# Reading an Antibody Interface One Edit at a Time

A single lysine gives this site its character: long, positively charged and set on a helix, it is held by several binder residues at once. It belongs to a DUF5615 domain-containing protein from Hymenobacteraceae, the target here. The binder is an antibody Fv, a heavy and a light variable domain. Every structure and every verdict below was computed; no experiment stands behind any of them.

Target sequence: MKVICDVHIPLRLVTYFNKQGVHAEHVNNLPDKYFTTDKVISEYADKNDLVVITKDIDFRNSYYIKNSPKKLIRICLGNLSTTEIITIINTHILFLIDIYQKFISFYIEVEREKILVLSS

Starting design: VH: QVQLVQSGAEVKKPGASVKVSCKASGYTFTDHWIHWVRQAPGQGLEWIGEFYPGDGDTNYNEKFKSKATMTVDTSTNTAYMELSSLRSEDTAVYYCASAVKLNGGSIISYWGQGTLVTVSS VL: DIQMTQSPSSLSASVGDRVTITCSASSSISRVYWYQQKPGKAPKLLIYDTSKLESGVPSRFSGSGSGTDYTFTISSLQPEDIATYYCQQSSPDTVTFGQGTKVEIK

Backbone model:
């Protein structure tokens, strides 16, 4: 599985992904860094088969309206610590990898108690 | 070529401690997980835990959390495992191994030669 | 915790025979890994990600399966294949081995 994390995603989650053998980039690794627009992030992700990891509802709207990004995971965990976010992702990461391998397009919400596959 | 070279066999009394070493070469030590696995005589493989030298992260098998302590020295590319409060049932061969992860799964590719720890009165 | 149960515990077969070992997980998993251990030696990785051969491993070794049921096959048993074979699963923070299958020549 390959992912790109937007600016609001903790760098410790990017490190976590890479330690698990999930290729993970952060938007700050792109030329415009934290100024990179949602459109540019989505286009880069679709070109490179990356899942966009975000907290931002604007990506959900773009997924449905513009059919981009094709692969989207939205973290819906509120004000949890970075450690708590990593724990929840760790509980579900093998399932997320399975969805990535089976589908060319999907939208997933990560909640405290469950994972919601809202489109595939 | 990747090599993991372990310290020699140990004979201990019940209640003692032992520290097994594992010197790694042929790869970037901080880029791989170090695993510890034991095998009692005539028995199967039993996972003890893993250590990531790059950031010090650890995961232990719950059975071994009060028995085993994993550490590393990145200046010498050496992993260590200390076993405390040794009992006769701790008699086993102890392996270190080097692994990478792929999509959350551990690929344990390179193994040390094993260290026999014998605990007897 | 996920338990891995191998079957059979031991087997005896002739050179040239097809040998099949199964590994069953207590709940659904994504993939397994297979190791060969010869007497007095460290384990050797043969197969990763269920079906992918490690570099230098002969093509007579293969793996398959999904969910809870996984299979390791030696298509034509050779004298050098006498060993104990282990399956392994991993979650991101835990590794579990099967109990092993001893393979002998008749």
């Amino acid at each position: 599985m390959k992912v790109i994390c937007d600016v609001h995603i903790p760098l410790r989650l990017v490190t976590y992904f890479n330690k698990q053998g999930v290729h993970a980039e952060h938007v700050n690794n792109l030329p415009d860094k934290y100024f990179t627009t949602d459109k540019v992030i989505s286009e880069y992700a679709d070109k490179n088969d990356l899942v966009v990891i975000t907290k931002d509802i604007d990506f959900r709207n773009s997924y449905y309206i513009k059919n981009s990004p094709k692969k989207l995971i939205r973290i819906c965990l509120g004000n949890l610590s970075t450690t708590e976010i990593i724990t929840i992702i760790n509980t579900h990461i093998l399932f997320l990898i399975d969805i990535y391998q089976k589908f060319i397009s999907f939208y997933i919400e990560v909640e405290r108690e469950k994972i919601l596959v809202l489109s595939s | 070529q990747v090599q993991l070279v372990q310290s020699g066999a140990e004979v201990k009394k019940p209640g003692a401690s032992v520290k097994v070493s594992c010197k790694a070469s042929g790869y970037t030590f901080t880029d791989h997980w170090i695993h510890w696995v034991r095998q009692a005589p005539g028995q199967g493989l039993e996972w003890i835990g893993e250590f990531y030298p790059g950031d010090g992260d650890t995961n232990y098998n719950e059975k071994f959390k009060s028995k085993a302590t994993m550490t590393v020295d990145t200046s010498t590319n050496t992993a260590y495992m200390e076993l405390s409060s040794l009992r006769s049932e701790d008699t086993a061969v102890y392996y270190c191994a080097s692994a990478v992860k792929l999509n959350g799964g551990s690929i344990i590719s390179y193994w040390g030669q094993g260290t026999l720890v014998t605990v007897s009165s | 915790d996920i338990q891995m149960t191998q079957s059979p515990s031991s087997l005896s077969a002739s050179v040239g025979d097809r040998v099949t070992i199964t590994c069953s997980a207590s709940s659904s998993i994504s993939r397994v890994y297979w190791y060969q251990q010869k007497p007095g030696k460290a384990p050797k990785l043969l197969i990763y990600d269920t079906s992918k051969l490690e570099s230098g491993v002969p093509s007579r070794f293969s793996g398959s399966g999904s969910g809870t049921d996984y299979t390791f096959t030696i298509s034509s048993l050779q004298p050098e294949d006498i060993a104990t074979y282990y399956c392994q699963q991993s979650s991101p923070d835990t590794v579990t081995f099967g109990q092993g299958t001893k393979v002998e020549i008749k």

Residues are numbered sequentially along each chain. The lysine is the target's Lys19. In the starting design, heavy Trp33 and Tyr52 packed against it, heavy Asp55 and Asp57 formed salt bridges with it, and Trp33 also hydrogen-bonded to its backbone. Heavy Lys101, Asn103 and Gly104 met the target around Gln20 and Gly21, with Asn103 reaching Met1 and Ile97. Light Pro92 rested on Asn90, Ile93 and Leu94.

## 1. Heavy Gly104Asp

The heavy Gly104Asp variant was scored, and the predicted effect was strongly detrimental; the starting design remained the best design so far. Gly104, in CDR-H3, had paired backbone to backbone with the target's Gln20. With aspartate there, the model could not settle on a reliable placement. A likely reason is that glycine's lack of a side chain suited this tight contact.

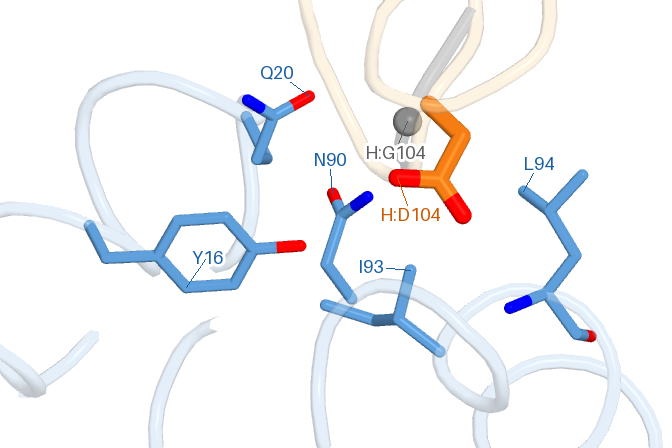
Heavy Gly104Asp laid onto the earlier design's pose, with the old side chain gray, the new one orange and the target's Tyr16, Gln20, Asn90, Ile93 and Leu94 blue. Only one of the repeated predictions is pictured each time, with dashes for its possible hydrogen bonds; the text counts only contacts that most of the models share.

## 2. Heavy Asn103Pro

For the design carrying heavy Asn103Pro, predicted association with the target was strongly disfavored relative to the best design so far, which was kept. Asn103 had done several jobs in CDR-H3: its side chain hydrogen-bonded to the backbone of Met1 and packed on Ile97, while its backbone bonded with Gln20 and Gly21. No dependable pose emerged for proline, which probably failed because it has neither a polar side chain nor a backbone N–H.

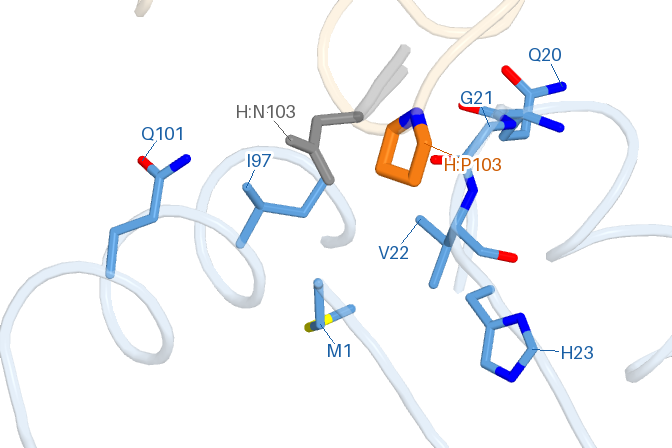
Heavy Asn103Pro laid onto the earlier design's pose, near the target's Met1, Gln20, Gly21, Val22, His23, Ile97 and Gln101.

## 3. Heavy Tyr52Glu

Binding was evaluated for heavy Tyr52Glu, which was predicted to hurt it badly; the best design so far did not change. Tyr52, in CDR-H2, had packed on the target's Lys19. Glutamate's negative charge might seem welcome beside a lysine, yet the model found no trustworthy pose. Perhaps the loss of the broad aromatic ring mattered more than the added charge.

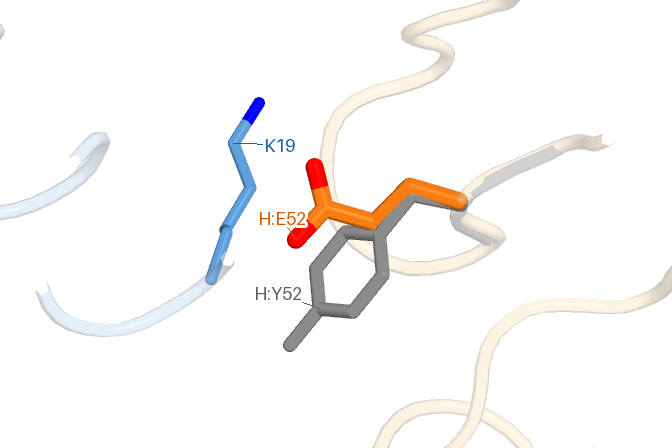
Heavy Tyr52Glu laid onto the earlier design's pose, beside the target's Lys19.

## 4. Light Pro92Arg

When light Pro92Arg was introduced into the best design so far, predicted binding declined, and the edit was dropped. Pro92, in CDR-L3, had packed on the target's Asn90, Ile93 and Leu94. Arginine leaned on Asn90 and Thr91 instead, giving up both hydrophobic neighbors. Its charge was probably a poor match for that greasy patch. Heavy Lys101 gained a hydrogen bond to Gln20, but this did not rescue the design.

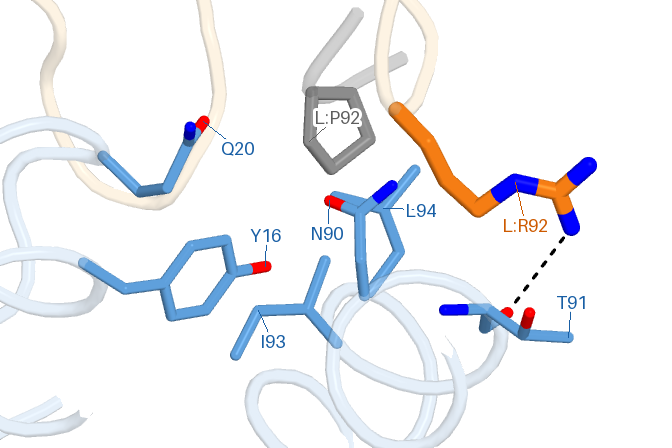
Light Pro92Arg near the target's Tyr16, Gln20, Asn90, Thr91, Ile93 and Leu94.

## 5. Light Arg31Ile with light Pro92Gln

Where light Arg31Ile and Pro92Gln were made together, this binder's predicted affinity slipped, so neither was kept. Arg31, in CDR-L1, had only grazed the target's Leu94, Ile97 and Gln101; isoleucine made no steady contact. At position 92, glutamine hydrogen-bonded to the backbone of Asn90 and still packed on Leu94, but lost Ile93. Trading hydrophobic contact for a polar one may have cost more than it gained, though the pairing leaves the blame unassigned.

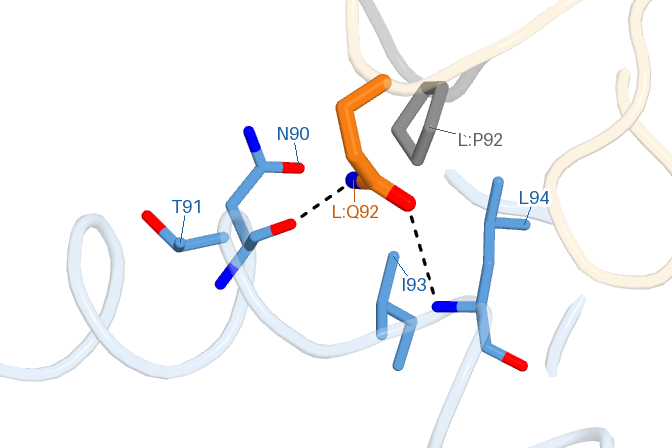
Light Pro92Gln, with the old binder laid onto the new pose, near the target's Asn90, Thr91, Ile93 and Leu94.

## 6. Light Ser91Asp

With light Ser91Asp made, recognition of the target was expected to continue essentially unaltered; the best design so far stayed in place. Serine had brushed the target's Leu94 from CDR-L3, and aspartate did the same. So slight a contact probably gave the new charge little to act on.

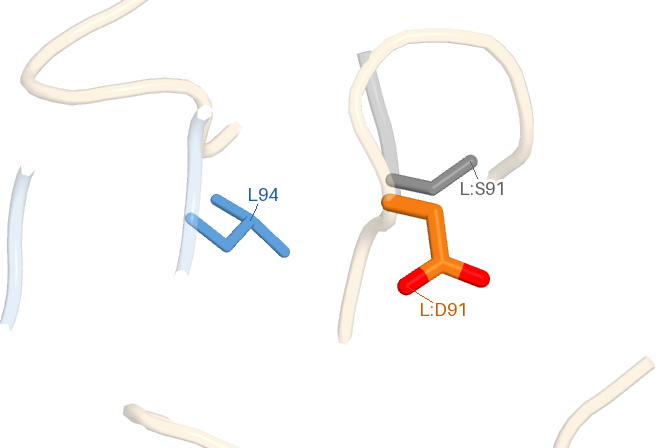
Light Ser91Asp beside the target's Leu94.

## 7. Heavy Asp55Arg

The heavy Asp55Arg variant was scored, and the predicted effect was strongly detrimental, leaving the best design so far as it was. Asp55, in CDR-H2, had packed on the target's Lys19 and formed a salt bridge with it. Arginine replaced that attraction with a second positive charge, which would be expected to repel the lysine. The model reached no reliable placement.

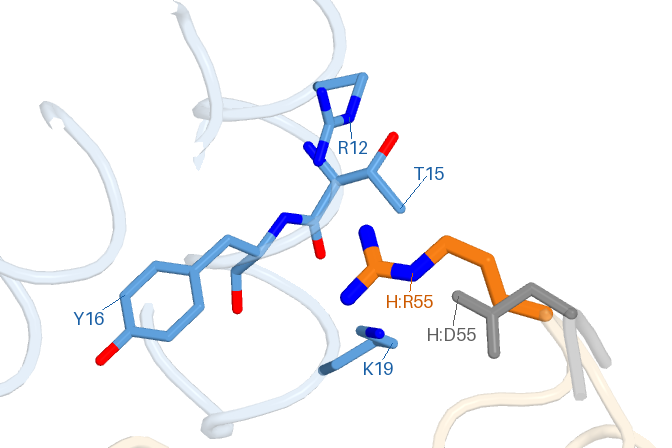
Heavy Asp55Arg laid onto the earlier design's pose, near the target's Arg12, Thr15, Tyr16 and Lys19.

## 8. Heavy Asn103Gly

For the design carrying heavy Asn103Gly, predicted association with the target was disfavored relative to the best design so far, which carried on. Glycine kept the backbone hydrogen bond with Gly21, but the bond to the backbone of Met1, the packing on Ile97 and the backbone bond with Gln20 were gone. The missing side chain plausibly explains much of the decline.

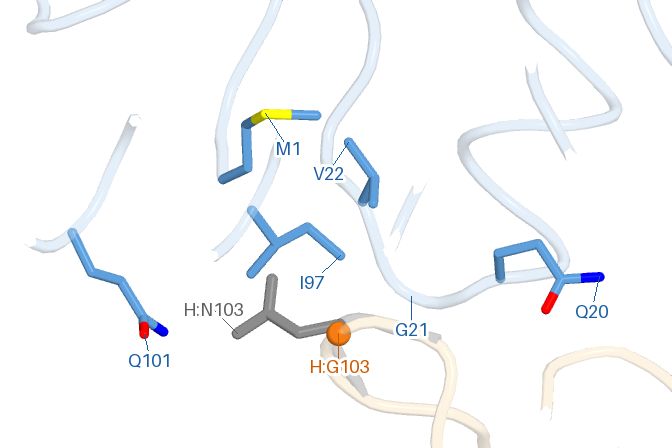
Heavy Asn103Gly near the target's Met1, Gln20, Gly21, Val22, Ile97 and Gln101.

## 9. Heavy Gly104Asn

Binding was evaluated for heavy Gly104Asn, which was predicted to hurt it badly; the edit was not carried forward. Gly104 again gave up its place opposite the target's Gln20, and again no dependable pose resulted. Asparagine is about the size of aspartate but uncharged, so the trouble at this position seems to lie in having a side chain at all, not in charge alone.

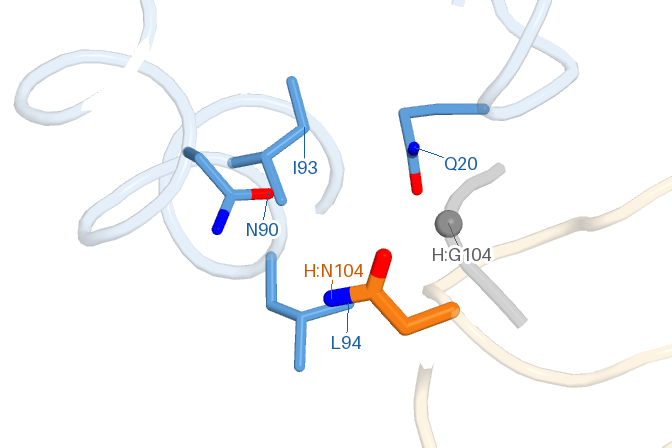
Heavy Gly104Asn near the target's Gln20, Asn90, Ile93 and Leu94.

## 10. Heavy Asp55Thr with heavy Asn103Ser

When heavy Asp55Thr and Asn103Ser were introduced together, predicted binding declined sharply, and the best design so far was retained. Threonine is neutral, so it could not replace Asp55's salt bridge with the target's Lys19. Serine is polar but shorter than the asparagine that had reached Met1 and Ile97. Either change could have done the harm; without a trustworthy pose, the two cannot be separated.

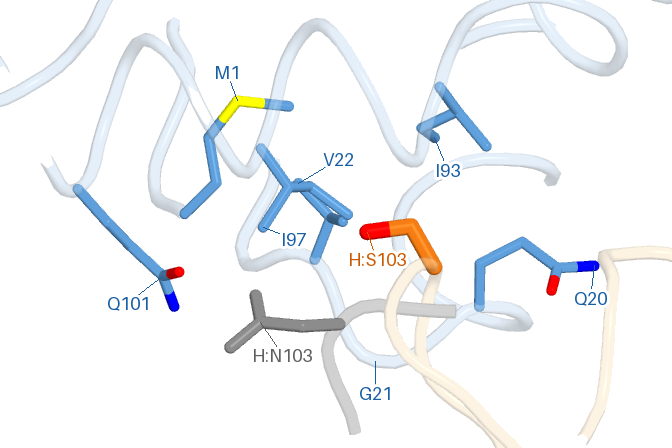
Heavy Asn103Ser laid onto the earlier design's pose, near the target's Met1, Gln20, Gly21, Val22, Ile93, Ile97 and Gln101.

## 11. Light Pro92Leu

Where light Pro92Leu was made, this binder's predicted affinity climbed, and the variant became the best design so far. Leucine packed on the target's Gln20, Ile93 and Leu94, whereas proline had covered Asn90, Ile93 and Leu94. A flexible hydrophobic side chain probably suits this patch. Heavy Lys101 also gained a hydrogen bond to Gln20, but the same gain accompanied the weaker Pro92Arg design, so it cannot explain the result by itself.

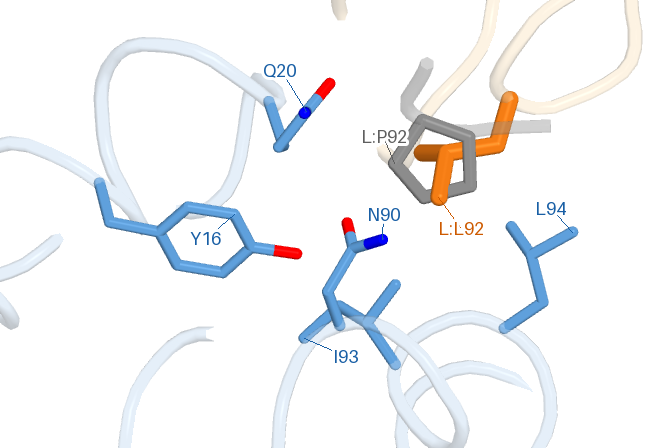
Light Pro92Leu near the target's Tyr16, Gln20, Asn90, Ile93 and Leu94.

## 12. Heavy Leu102Asn with heavy Ser109Thr

With heavy Leu102Asn and Ser109Thr made together, recognition of the target was expected to improve, and both edits were carried forward. The contacts say little about why. Leu102 had grazed the target's Gly21; asparagine grazed Gln20 and Gly21. Position 109 had no steady contact before or after. Neither edit can be credited alone.

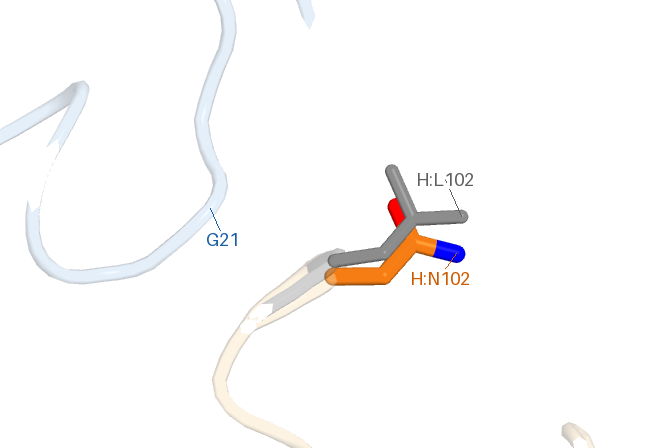
Heavy Leu102Asn beside the target's Gly21.

## 13. Heavy Asp57Trp

The heavy Asp57Trp variant was scored, and the predicted effect was beneficial; it became the best design so far. Asp57, in CDR-H2, had formed a salt bridge with the target's Lys19. Tryptophan gave that up but packed on Tyr16, Lys19, Ile86 and Asn90. Its large aromatic surface likely repaid the lost charge, especially as Asp55 still bridged to the lysine.

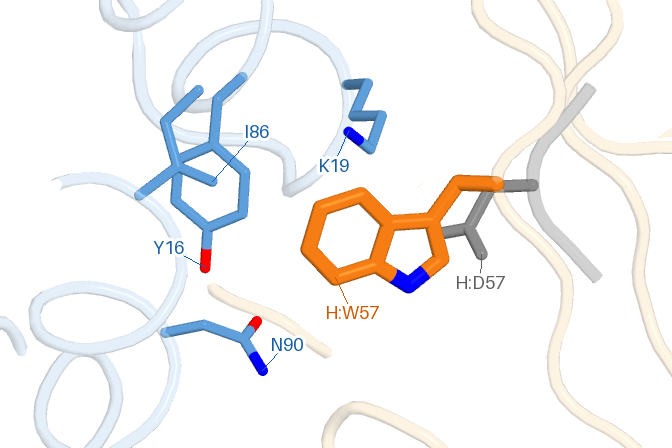
Heavy Asp57Trp near the target's Tyr16, Lys19, Ile86 and Asn90.

## 14. Heavy Tyr52Phe with heavy Asn102His

For the design carrying heavy Tyr52Phe and Asn102His, predicted association with the target was on par with the best design so far, which was left unchanged. Phenylalanine packed on Lys19 as tyrosine had, and histidine grazed Gln20 and Gly21 as asparagine had. Keeping an aromatic ring at position 52 probably preserved what mattered there.

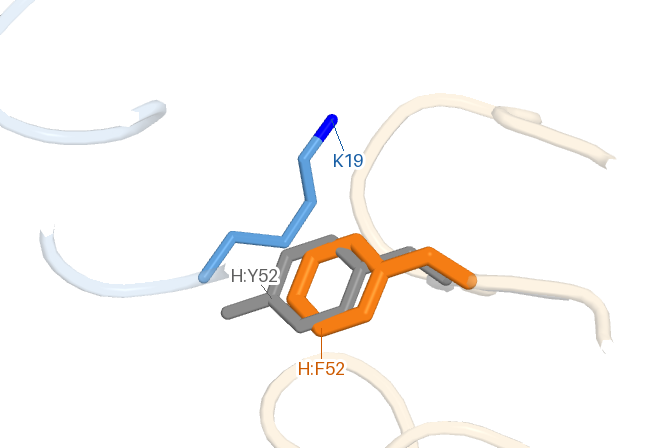
Heavy Tyr52Phe beside the target's Lys19.

## The final design

The design from the thirteenth round finished as the overall best, predicted to bind far better than the start. It carries light Pro92Leu and heavy Leu102Asn, Ser109Thr and Asp57Trp.

Final design: VH: QVQLVQSGAEVKKPGASVKVSCKASGYTFTDHWIHWVRQAPGQGLEWIGEFYPGDGWTNYNEKFKSKATMTVDTSTNTAYMELSSLRSEDTAVYYCASAVKNNGGSIITYWGQGTLVTVSS VL: DIQMTQSPSSLSASVGDRVTITCSASSSISRVYWYQQKPGKAPKLLIYDTSKLESGVPSRFSGSGSGTDYTFTISSLQPEDIATYYCQQSSLDTVTFGQGTKVEIK

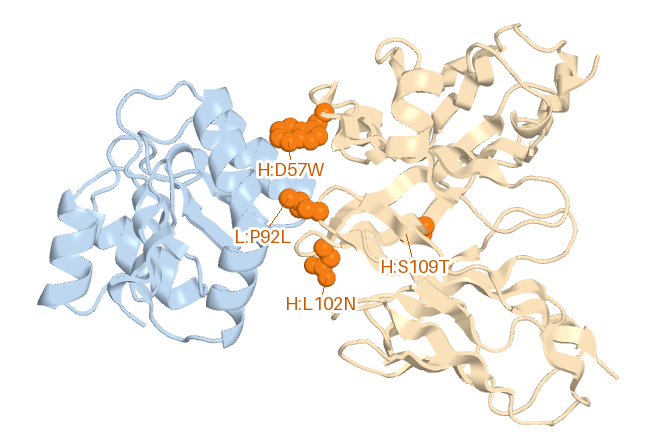
The whole final complex, with the target pale blue, the binder pale orange and the side chains that differ from the start shown as orange spheres.

## What this target wants from a binder

The predictions favor surrounding the target's Lys19 with aromatic surface and one well-placed negative charge. At heavy 52, keep an aromatic ring: phenylalanine appeared to serve as well as tyrosine, while glutamate did not. At heavy 55, keep aspartate; arginine fared badly, as did threonine, though the latter came paired with another edit. At heavy 57, a broad aromatic side chain was favored over a second acid.

In CDR-H3, keep heavy Asn103, whose side chain and backbone both work, and leave Gly104 without a side chain. Changes at heavy 102 and 109 came together, so their separate value remains open.

From the light chain, position 92 calls for a hydrophobic side chain against Ile93 and Leu94. Leucine was favored over proline; arginine was not, and glutamine looked doubtful in a paired test. Above all, avoid placing positive charge beside Lys19 or giving up hydrophobic contact for a lone polar one.